Target, the toxin HicA from Bacillota: MGRDEKLYEKIKNNPKSVTFEEIDRLLVNVAGFTKRNGSRASHFFYKHEKLKDINGFVNIPYAKPIKSIYIKKAIKAFEEVMGL

Starting binder, a nanobody of 125 residues: EVQLVESGGGVVQPGGSLRLSCAASGFTSIYGILYWYRQAAGIERELIASITRRGDADYVDSVKGRFTISRDNSENTMYLQMNSLRAEDTGLYYCAKPKGFTGARGYPREDLQYWGQGTLVTVSS

Backbone model:
Amino acid sequence: MGRDEKLYEKIKNNPKSVTFEEIDRLLVNVAGFTKRNGSRASHFFYKHEKLKDINGFVNIPYAKPIKSIYIKKAIKAFEEVMGL
Amino acid sequence: EVQLVESGGGVVQPGGSLRLSCAASGFTSIYGILYWYRQAAGIERELIASITRRGDADYVDSVKGRFTISRDNSENTMYLQMNSLRAEDTGLYYCAKPKGFTGARGYPREDLQYWGQGTLVTVSS
Repeated sequence: MGRDEKLYEKIKNNPKSVTFEEIDRLLVNVAGFTKRNGSRASHFFYKHEKLKDINGFVNIPYAKPIKSIYIKKAIKAFEEVMGL
Repeated sequence: EVQLVESGGGVVQPGGSLRLSCAASGFTSIYGILYWYRQAAGIERELIASITRRGDADYVDSVKGRFTISRDNSENTMYLQMNSLRAEDTGLYYCAKPKGFTGARGYPREDLQYWGQGTLVTVSS
């Protein structure tokens, strides 16, 4: 199992213990989301052409830890984009 | 270690059918897209079909309506149902997989790291 698959499984199975760097890598480097800073300095928005809602974003706050509700939403979006 | 093994090839008449299997061993789960390629003598391998883990299939025009790809994730096995076979379908059929998530739907296929040995399909009268 490769590095990217291990990262996905780690995040999916442990959504309460995810760093910003981990979820950012999964969304950007693995799935190809484009990232933008929000008007709130601690929030980042991630967009992908393959999301069902073409106007939808994934929102991830920079926090230690990141609340799992954000991680779970991000994983659902990742799975949609990757055909999982 | 990961191995891909194709089976189900053989000799059939034009208009006949074959069902190919691709069994993957050494995995607990396969998340990436799975691919069927074929290679006729003197020609580069060509993609013919792909399928995501969720089951979204794509086909090249030359096989649309005749071939059906499917996958059974619990068995780590992929299938290719080939109907209405033609002489031009003759060749070695390979299953292939990227490492990890490389080759996600809509991405380039240059990182197909794992290939089977191929199963021979011969369509002749």

The site on HicA brings together an early helix (D4, E5, Y8 and E9), V30, and the last helix with its short tail (F78 to L84). It offers hydrophobic side chains alongside acidic ones. Numbering runs sequentially along each chain and follows no antibody scheme.

The starting binder uses all three of its binding loops. In CDR1, Y31 lies against target E5, Y8, E9 and L84 and hydrogen-bonds to E9. In CDR2, R53 and R54 meet the end of the target chain. In CDR3, F101 sits among target D4, E5, Y8, V30, F78, M82 and L84, while A104 touches target M82.

Each design makes substitutions in the working design, meaning the best binder so far. All structures here are computed models, and all binding outcomes are predictions, not measurements.

## Design 1: positions 31, 100 and 105

Are Y to Q at position 31, G to R at position 100 and R to D at position 105 predicted to improve on the starting binder?

Result: No, they are a predicted step backward. The variant has no reliable modeled position on the target, so its contacts are unknown. Glutamine can hydrogen-bond but lacks the ring that Y31 lays against target Y8 and L84, which is one possible cost.

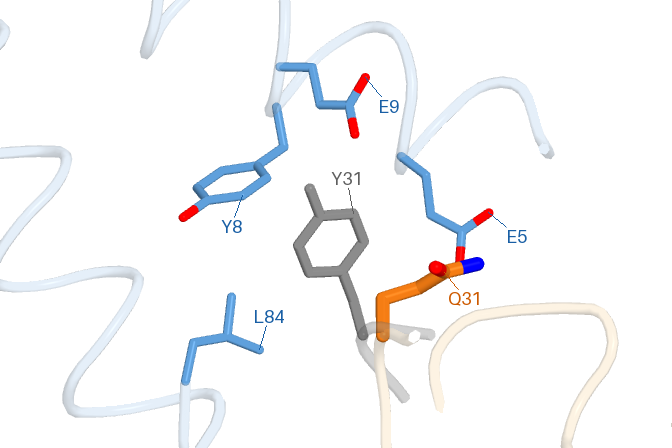
Y to Q at position 31, overlaid on the earlier pose, with the old side chain gray, the new one orange and target E5, Y8, E9 and L84 blue. Throughout, dashed lines are the polar contacts of just the one model drawn; a bond that most other predictions lack is treated as absent in the text.

## Design 2: positions 105 and 107

If we swap in R to K at position 105 and Y to F at position 107, does the binder hold on any differently?

Result: Not really; predicted binding is about the same. Neither CDR3 position has a steady contact before or after, which may be why these conservative changes are tolerated. Binder A104 loses its contact with target M82 at no evident cost. The starting binder remains the working design.

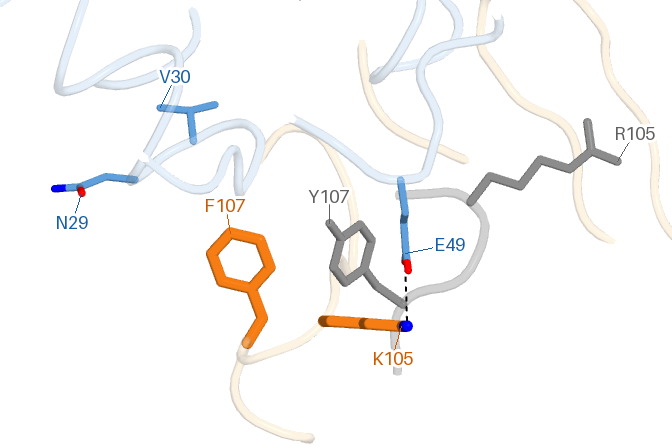
R to K at position 105 and Y to F at position 107 near target N29, V30 and E49, with the old binder overlaid on the new pose.

## Design 3: positions 54 and 101

Before we order R to S at position 54 with F to E at position 101, does the pair hurt binding?

Result: Yes, predicted binding suffers, and no trustworthy complex emerges. Serine is probably too short to copy the hydrogen bond from R54 to the backbone of target E80. Glutamate would put a negative charge in a hydrophobic patch beside target D4 and E5. Either could be responsible.

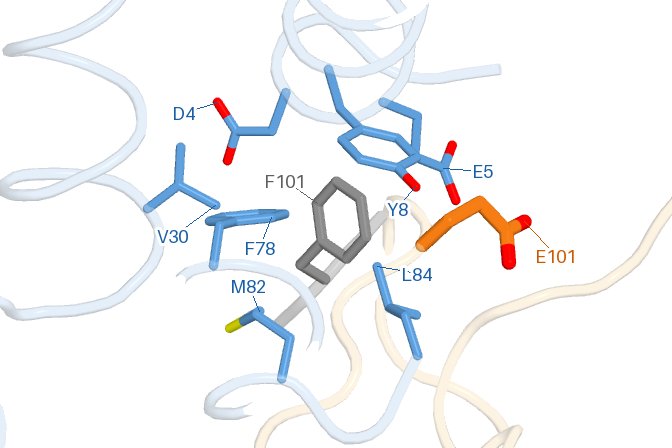
F to E at position 101, overlaid on the earlier pose among target D4, E5, Y8, V30, F78, M82 and L84.

## Design 4: positions 28, 100 and 105

Do T to Q at position 28, G to A at position 100 and R to W at position 105 cost us anything?

Result: Yes, modeled binding weakens. Of the original residues, only G100 even grazes the target, at E5, and the variant cannot be placed with confidence. The contacts do not explain this loss.

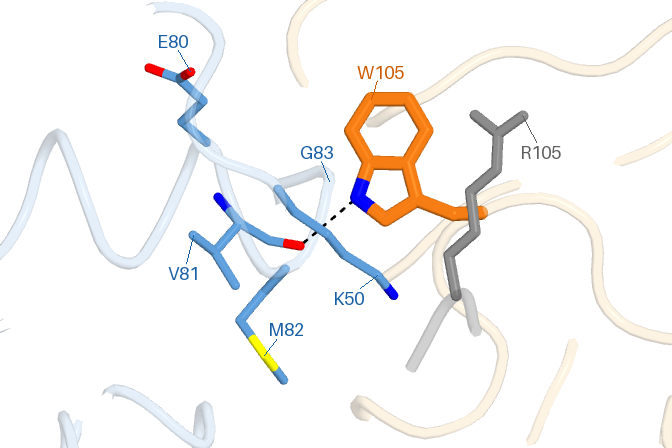
R to W at position 105, with target K50 and E80 to G83.

## Design 5: positions 31 and 101

Does binding rise after Y to F at position 31 and F to T at position 101?

Result: No, it is predicted to fall, and the binder's placement becomes uncertain. Phenylalanine at 31 has no hydroxyl to offer target E9, and threonine at 101 is probably too small to span target Y8, V30 and F78. The two effects cannot be separated here.

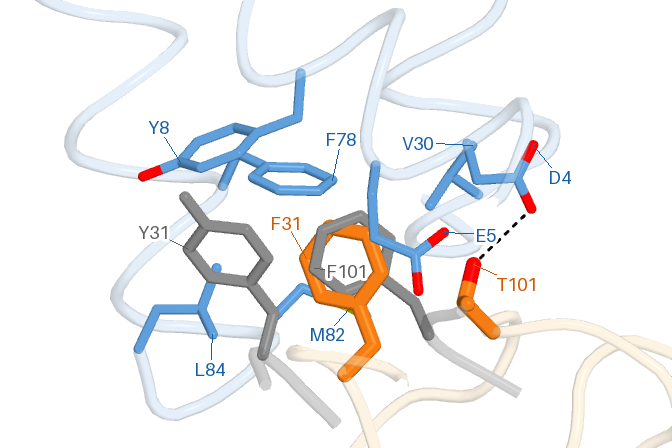
Y to F at position 31 and F to T at position 101, with target residues including Y8, V30, F78 and L84.

## Design 6: position 29

Claim: S to N at position 29 makes a better binder. Agree or disagree?

Result: Agree, it is predicted to bind better. S29 has no steady contact, whereas N29 hydrogen-bonds to target E9, probably because its longer amide side chain can reach the carboxylate.

The interface also adjusts elsewhere. Binder T52 now rests on target G83, and binder R54 adds a contact with target L84 and a hydrogen bond to the backbone of E79. Binder A104 loses its packing against target M82. This becomes the working design.

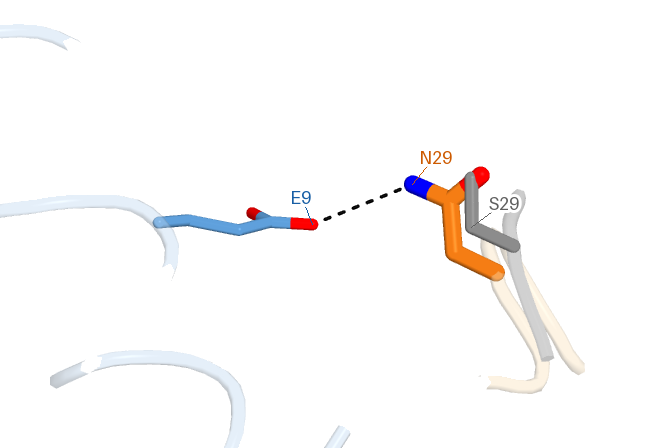
S to N at position 29, with target E9.

## Design 7: positions 54, 100 and 102

Are R to I at position 54, G to R at position 100 and T to F at position 102 an improvement?

Result: No, they are a large predicted step backward, with no dependable pose. Isoleucine cannot make the side-chain hydrogen bonds that R54 gives the backbone of target E79 and E80. The other substitutions add bulk where the binder only brushes target E5 and M82, and may contribute.

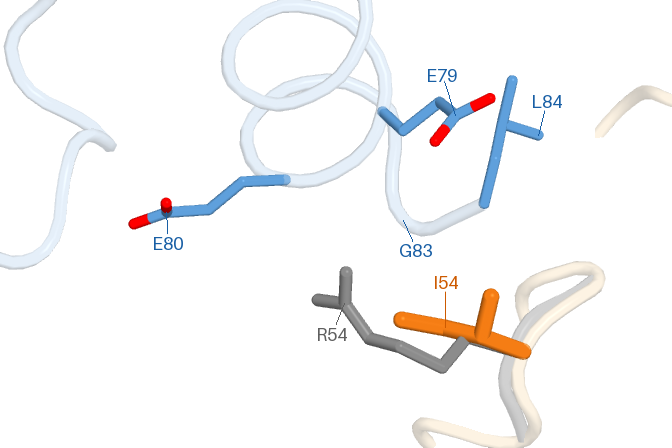
R to I at position 54, overlaid on the earlier pose beside target E79, E80, G83 and L84.

## Design 8: position 52

If we swap in T to V at position 52, does the binder's grip change?

Result: Not really; the predicted grip is much as before. Both residues rest on target G83. They have nearly the same shape, which suggests that threonine's hydroxyl matters little here. The working design keeps T52.

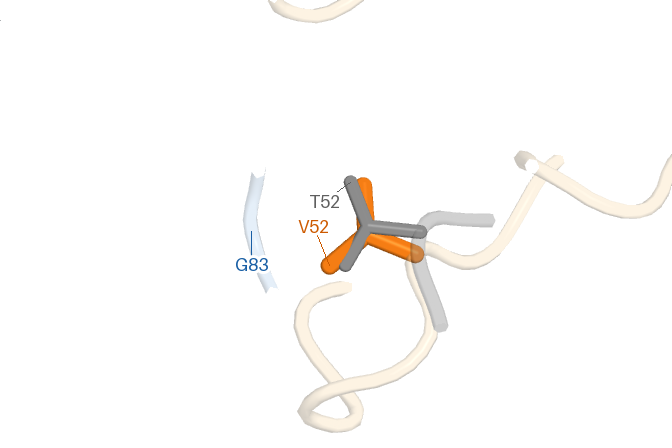
T to V at position 52, with target G83.

## Design 9: positions 100, 101 and 106

Before G to E at position 100, F to Y at position 101 and G to L at position 106 go on the order sheet, do they hurt?

Result: Yes, predicted binding suffers badly. Without a reliable complex, the causes are guesses. Glutamate would sit near acidic target E5, tyrosine adds a hydroxyl to a largely hydrophobic contact, and leucine may disturb the hydrogen bond from the backbone of binder G106 to target K50.

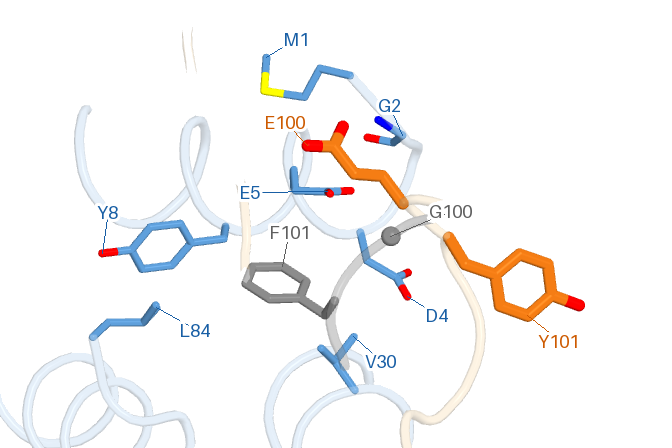
F to Y at position 101 and G to E at position 100, overlaid on the earlier pose near target D4, E5, Y8 and V30.

## Design 10: position 102

Does T to V at position 102 cost us any binding?

Result: No cost; predicted binding holds. T102 only skims target M82 and V102 has no steady contact, so there seems to be little to lose or gain. The working design is unchanged.

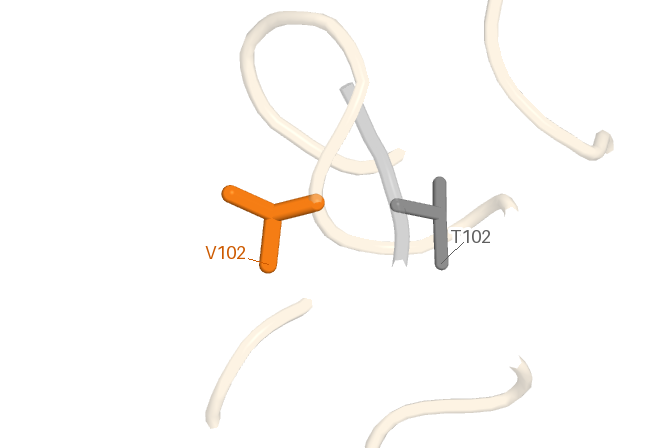
T to V at position 102, with no target residue close enough to draw.

## Design 11: positions 100, 101 and 106

Does binding rise after G to K at position 100, F to E at position 101 and G to D at position 106?

Result: No, it falls steeply in the prediction, and the pose is unresolved. Lysine might seem a match for target E5, but it comes with the loss of the F101 ring and of two glycines that may let CDR3 bend into place.

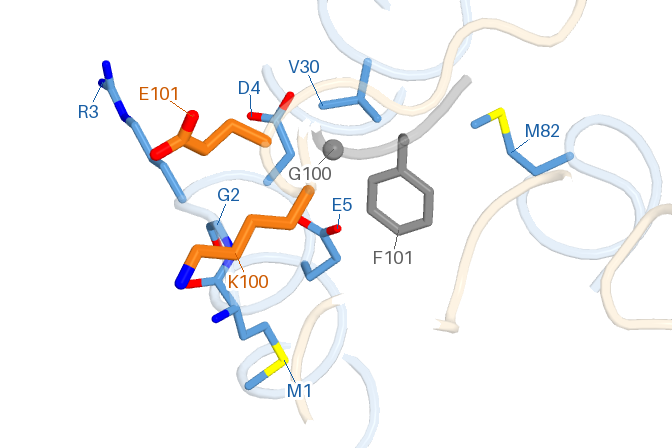
F to E at position 101 and G to K at position 100, overlaid on the earlier pose near target D4, E5, V30 and M82.

## Design 12: positions 31 and 54

Claim: Y to F at position 31 with R to K at position 54 beats the working design. Agree or disagree?

Result: Disagree; it is predicted to bind far worse and cannot be placed reliably. Both changes look conservative, yet each removes a hydrogen-bonding group. Phenylalanine lacks the hydroxyl for target E9. Lysine keeps the charge but lacks arginine's broad guanidinium group, which may be needed to engage the backbone of target E79 and E80.

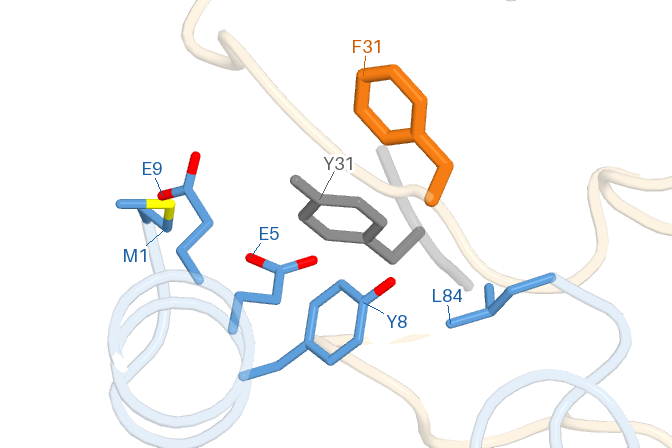
Y to F at position 31, with target M1, E5, Y8, E9 and L84.

## Design 13: position 105

Is R to G at position 105 predicted to be an improvement?

Result: No, the two come out roughly equal. R105 makes only glancing contact with target V28, A31, G32 and E49, and glycine makes no steady contact. This arginine appears dispensable, though the working design stays as it is.

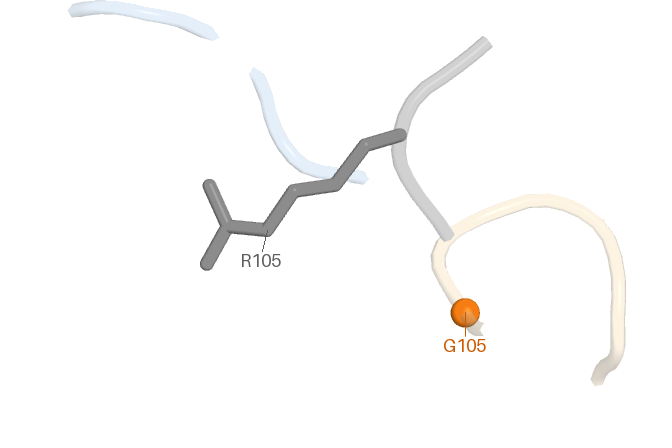
R to G at position 105, with the old binder overlaid on the new pose and no target residue near enough to draw.

## Design 14: positions 54, 101 and 104

With R to W at position 54, F to N at position 101 and A to L at position 104, does the binder hold on differently?

Result: Yes, its predicted hold is far weaker, with no convincing pose. The design gives up both the hydrogen-bonding arginine and the hydrophobic ring at 101, and either could explain the drop. Leucine also adds bulk where A104 lightly touches target V30, A31, G32 and H48.

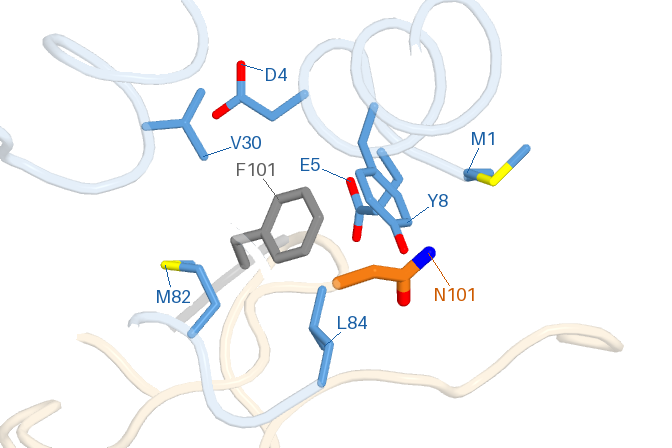
F to N at position 101, overlaid on the earlier pose near target Y8, V30, M82 and L84.

## Design 15: position 54

Before we order R to L at position 54, does it hurt binding?

Result: Yes, predicted binding suffers greatly, and here one substitution is responsible. R54 hydrogen-bonds to the backbone of target E79 and E80, pairs backbone to backbone with G83, and lies against G83 and L84. The leucine variant has no reliable pose.

The end of a helix exposes carbonyl oxygens, which suit a long, positively charged hydrogen-bond donor. Leucine's side chain cannot bond to them, which probably explains the loss.

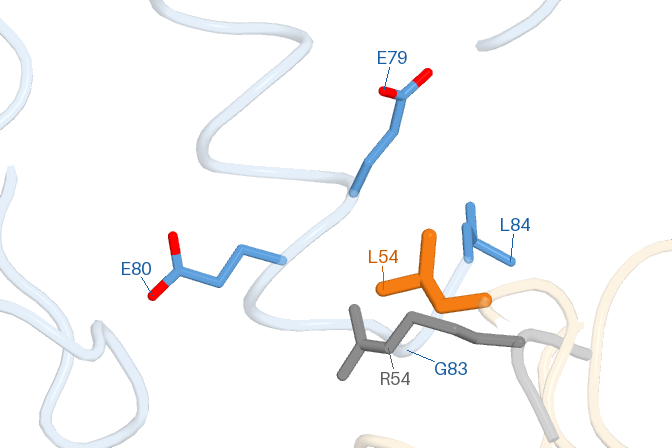
R to L at position 54, with target E79, E80, G83 and L84.

## Design 16: positions 52, 105 and 112

Do T to V at position 52, R to S at position 105 and L to Y at position 112 cost us anything?

Result: No, they bring a large predicted gain. V52 keeps the contact with target G83, S105 settles against target K50, and position 112 still has no steady contact. Binder A104 gains a backbone-to-backbone hydrogen bond with target M82, and binder Y31 trades its contact with target L84 for one with M1.

A small residue at 105 may let CDR3 seat more closely. However, valine at 52 and glycine at 105 are each neutral alone, and Y112 is never tested separately, so no single substitution earns the credit. All three enter the working design.

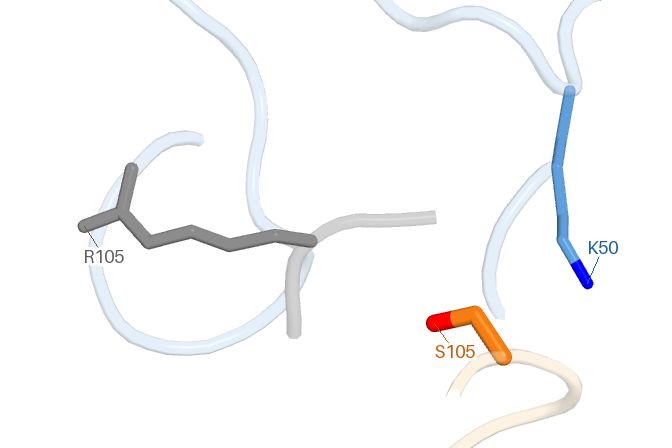
R to S at position 105 beside target K50, with the old binder overlaid on the new pose.

## Design 17: positions 54, 103 and 105

Does binding rise after R to F at position 54, G to N at position 103 and S to Y at position 105?

Result: No, computed binding falls sharply, and the new contacts cannot be determined. Like leucine, phenylalanine has no side-chain donor for the backbone of target E80, which may be reason enough. The larger residues at 103 and 105 could also crowd target M82 and K50.

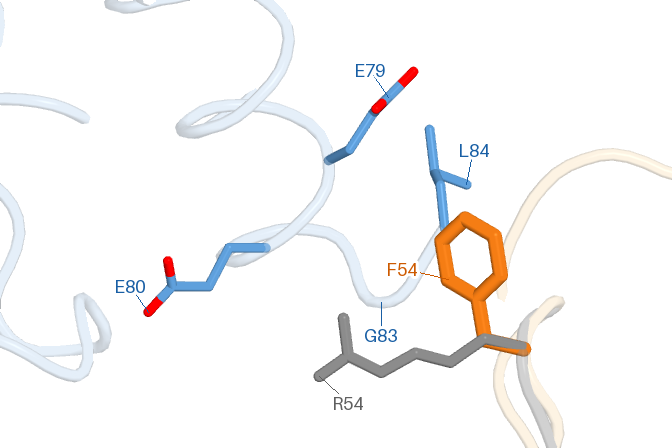
R to F at position 54, overlaid on the earlier pose beside target E79, E80, G83 and L84.

## Design 18: positions 28 and 102

Claim: T to G at position 28 with T to V at position 102 makes a better binder. Agree or disagree?

Result: Agree, predicted binding improves. Position 28 loses its faint contact with target M1, but neighboring binder F27 gains a backbone-to-backbone hydrogen bond with that residue. Glycine's flexibility may allow this. V102 only grazes target M82, as threonine does. Its neutral showing in design 10 points toward G28, although the surrounding sequence now differs. Both substitutions are carried forward.

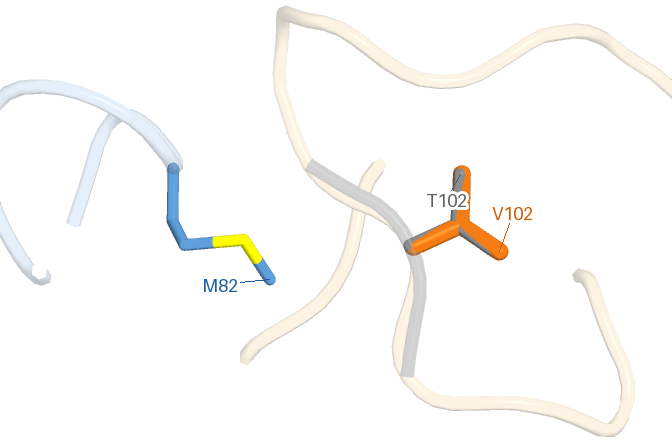
T to V at position 102, with target M82.

## Design 19: positions 53 and 101

Are R to L at position 53 and F to Q at position 101 an improvement on the working design?

Result: No, they are a large predicted step backward, leaving no credible pose. R53 lies against target L84 and bonds through its backbone to target G83, roles that leucine could in principle fill. Polar glutamine in place of the F101 ring is the likelier cause, though it is not tested alone.

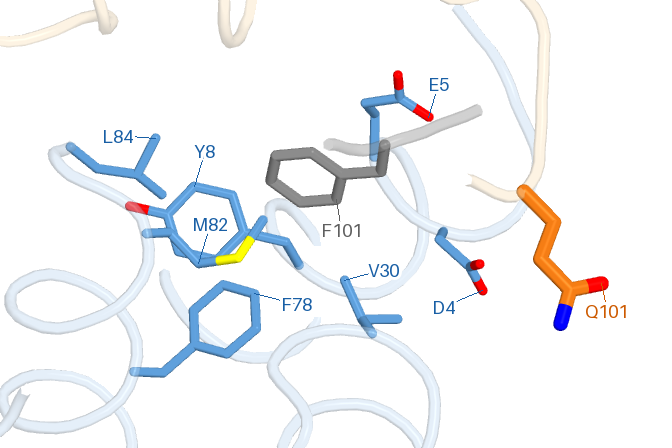
F to Q at position 101, overlaid on the earlier pose among target D4, E5, Y8, V30, F78, M82 and L84.

## What this target wants

The best binder overall is design 18: EVQLVESGGGVVQPGGSLRLSCAASGFGNIYGILYWYRQAAGIERELIASIVRRGDADYVDSVKGRFTISRDNSENTMYLQMNSLRAEDTGLYYCAKPKGFVGASGYPREDYQYWGQGTLVTVSS

It differs from the start by T to G at position 28, S to N at position 29, T to V at positions 52 and 102, R to S at position 105 and L to Y at position 112. It is predicted to bind far better than the starting nanobody, and its interface is modeled with confidence.

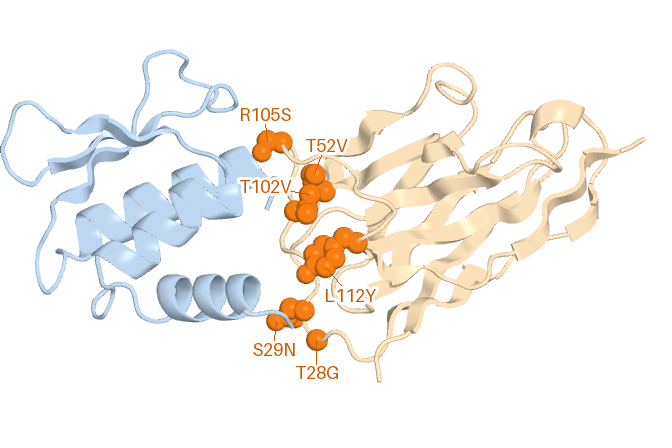
The final complex, with the target pale blue, the binder pale orange and the side chains that differ from the start as orange spheres.

The predictions favor a binder built around R54, F101 and Y31. Arginine at 54 hydrogen-bonds to the end of the target's last helix and has the firmest support, since changing it alone to leucine causes a large predicted loss. Phenylalanine at 101 covers the hydrophobic patch of target Y8, V30, F78, M82 and L84. Tyrosine at 31 gives the early helix both a ring and a hydrogen bond. Every design that replaces F101 or Y31 fares worse, though always with other substitutions present.

Around that core, the predictions favor asparagine at 29 as another partner for target E9. They also favor the combinations containing small residues at 28 and 105, in which binder F27 and A104 form backbone hydrogen bonds with target M1 and M82. Threonine and valine both fit at 52, against target G83.

The changes to avoid, on these predictions, are replacing R54, putting polar or charged residues at 101, and removing the hydroxyl or ring of Y31. Replacing the CDR3 glycines at 100, 103 and 106 also looks risky, although that evidence comes only from combined substitutions.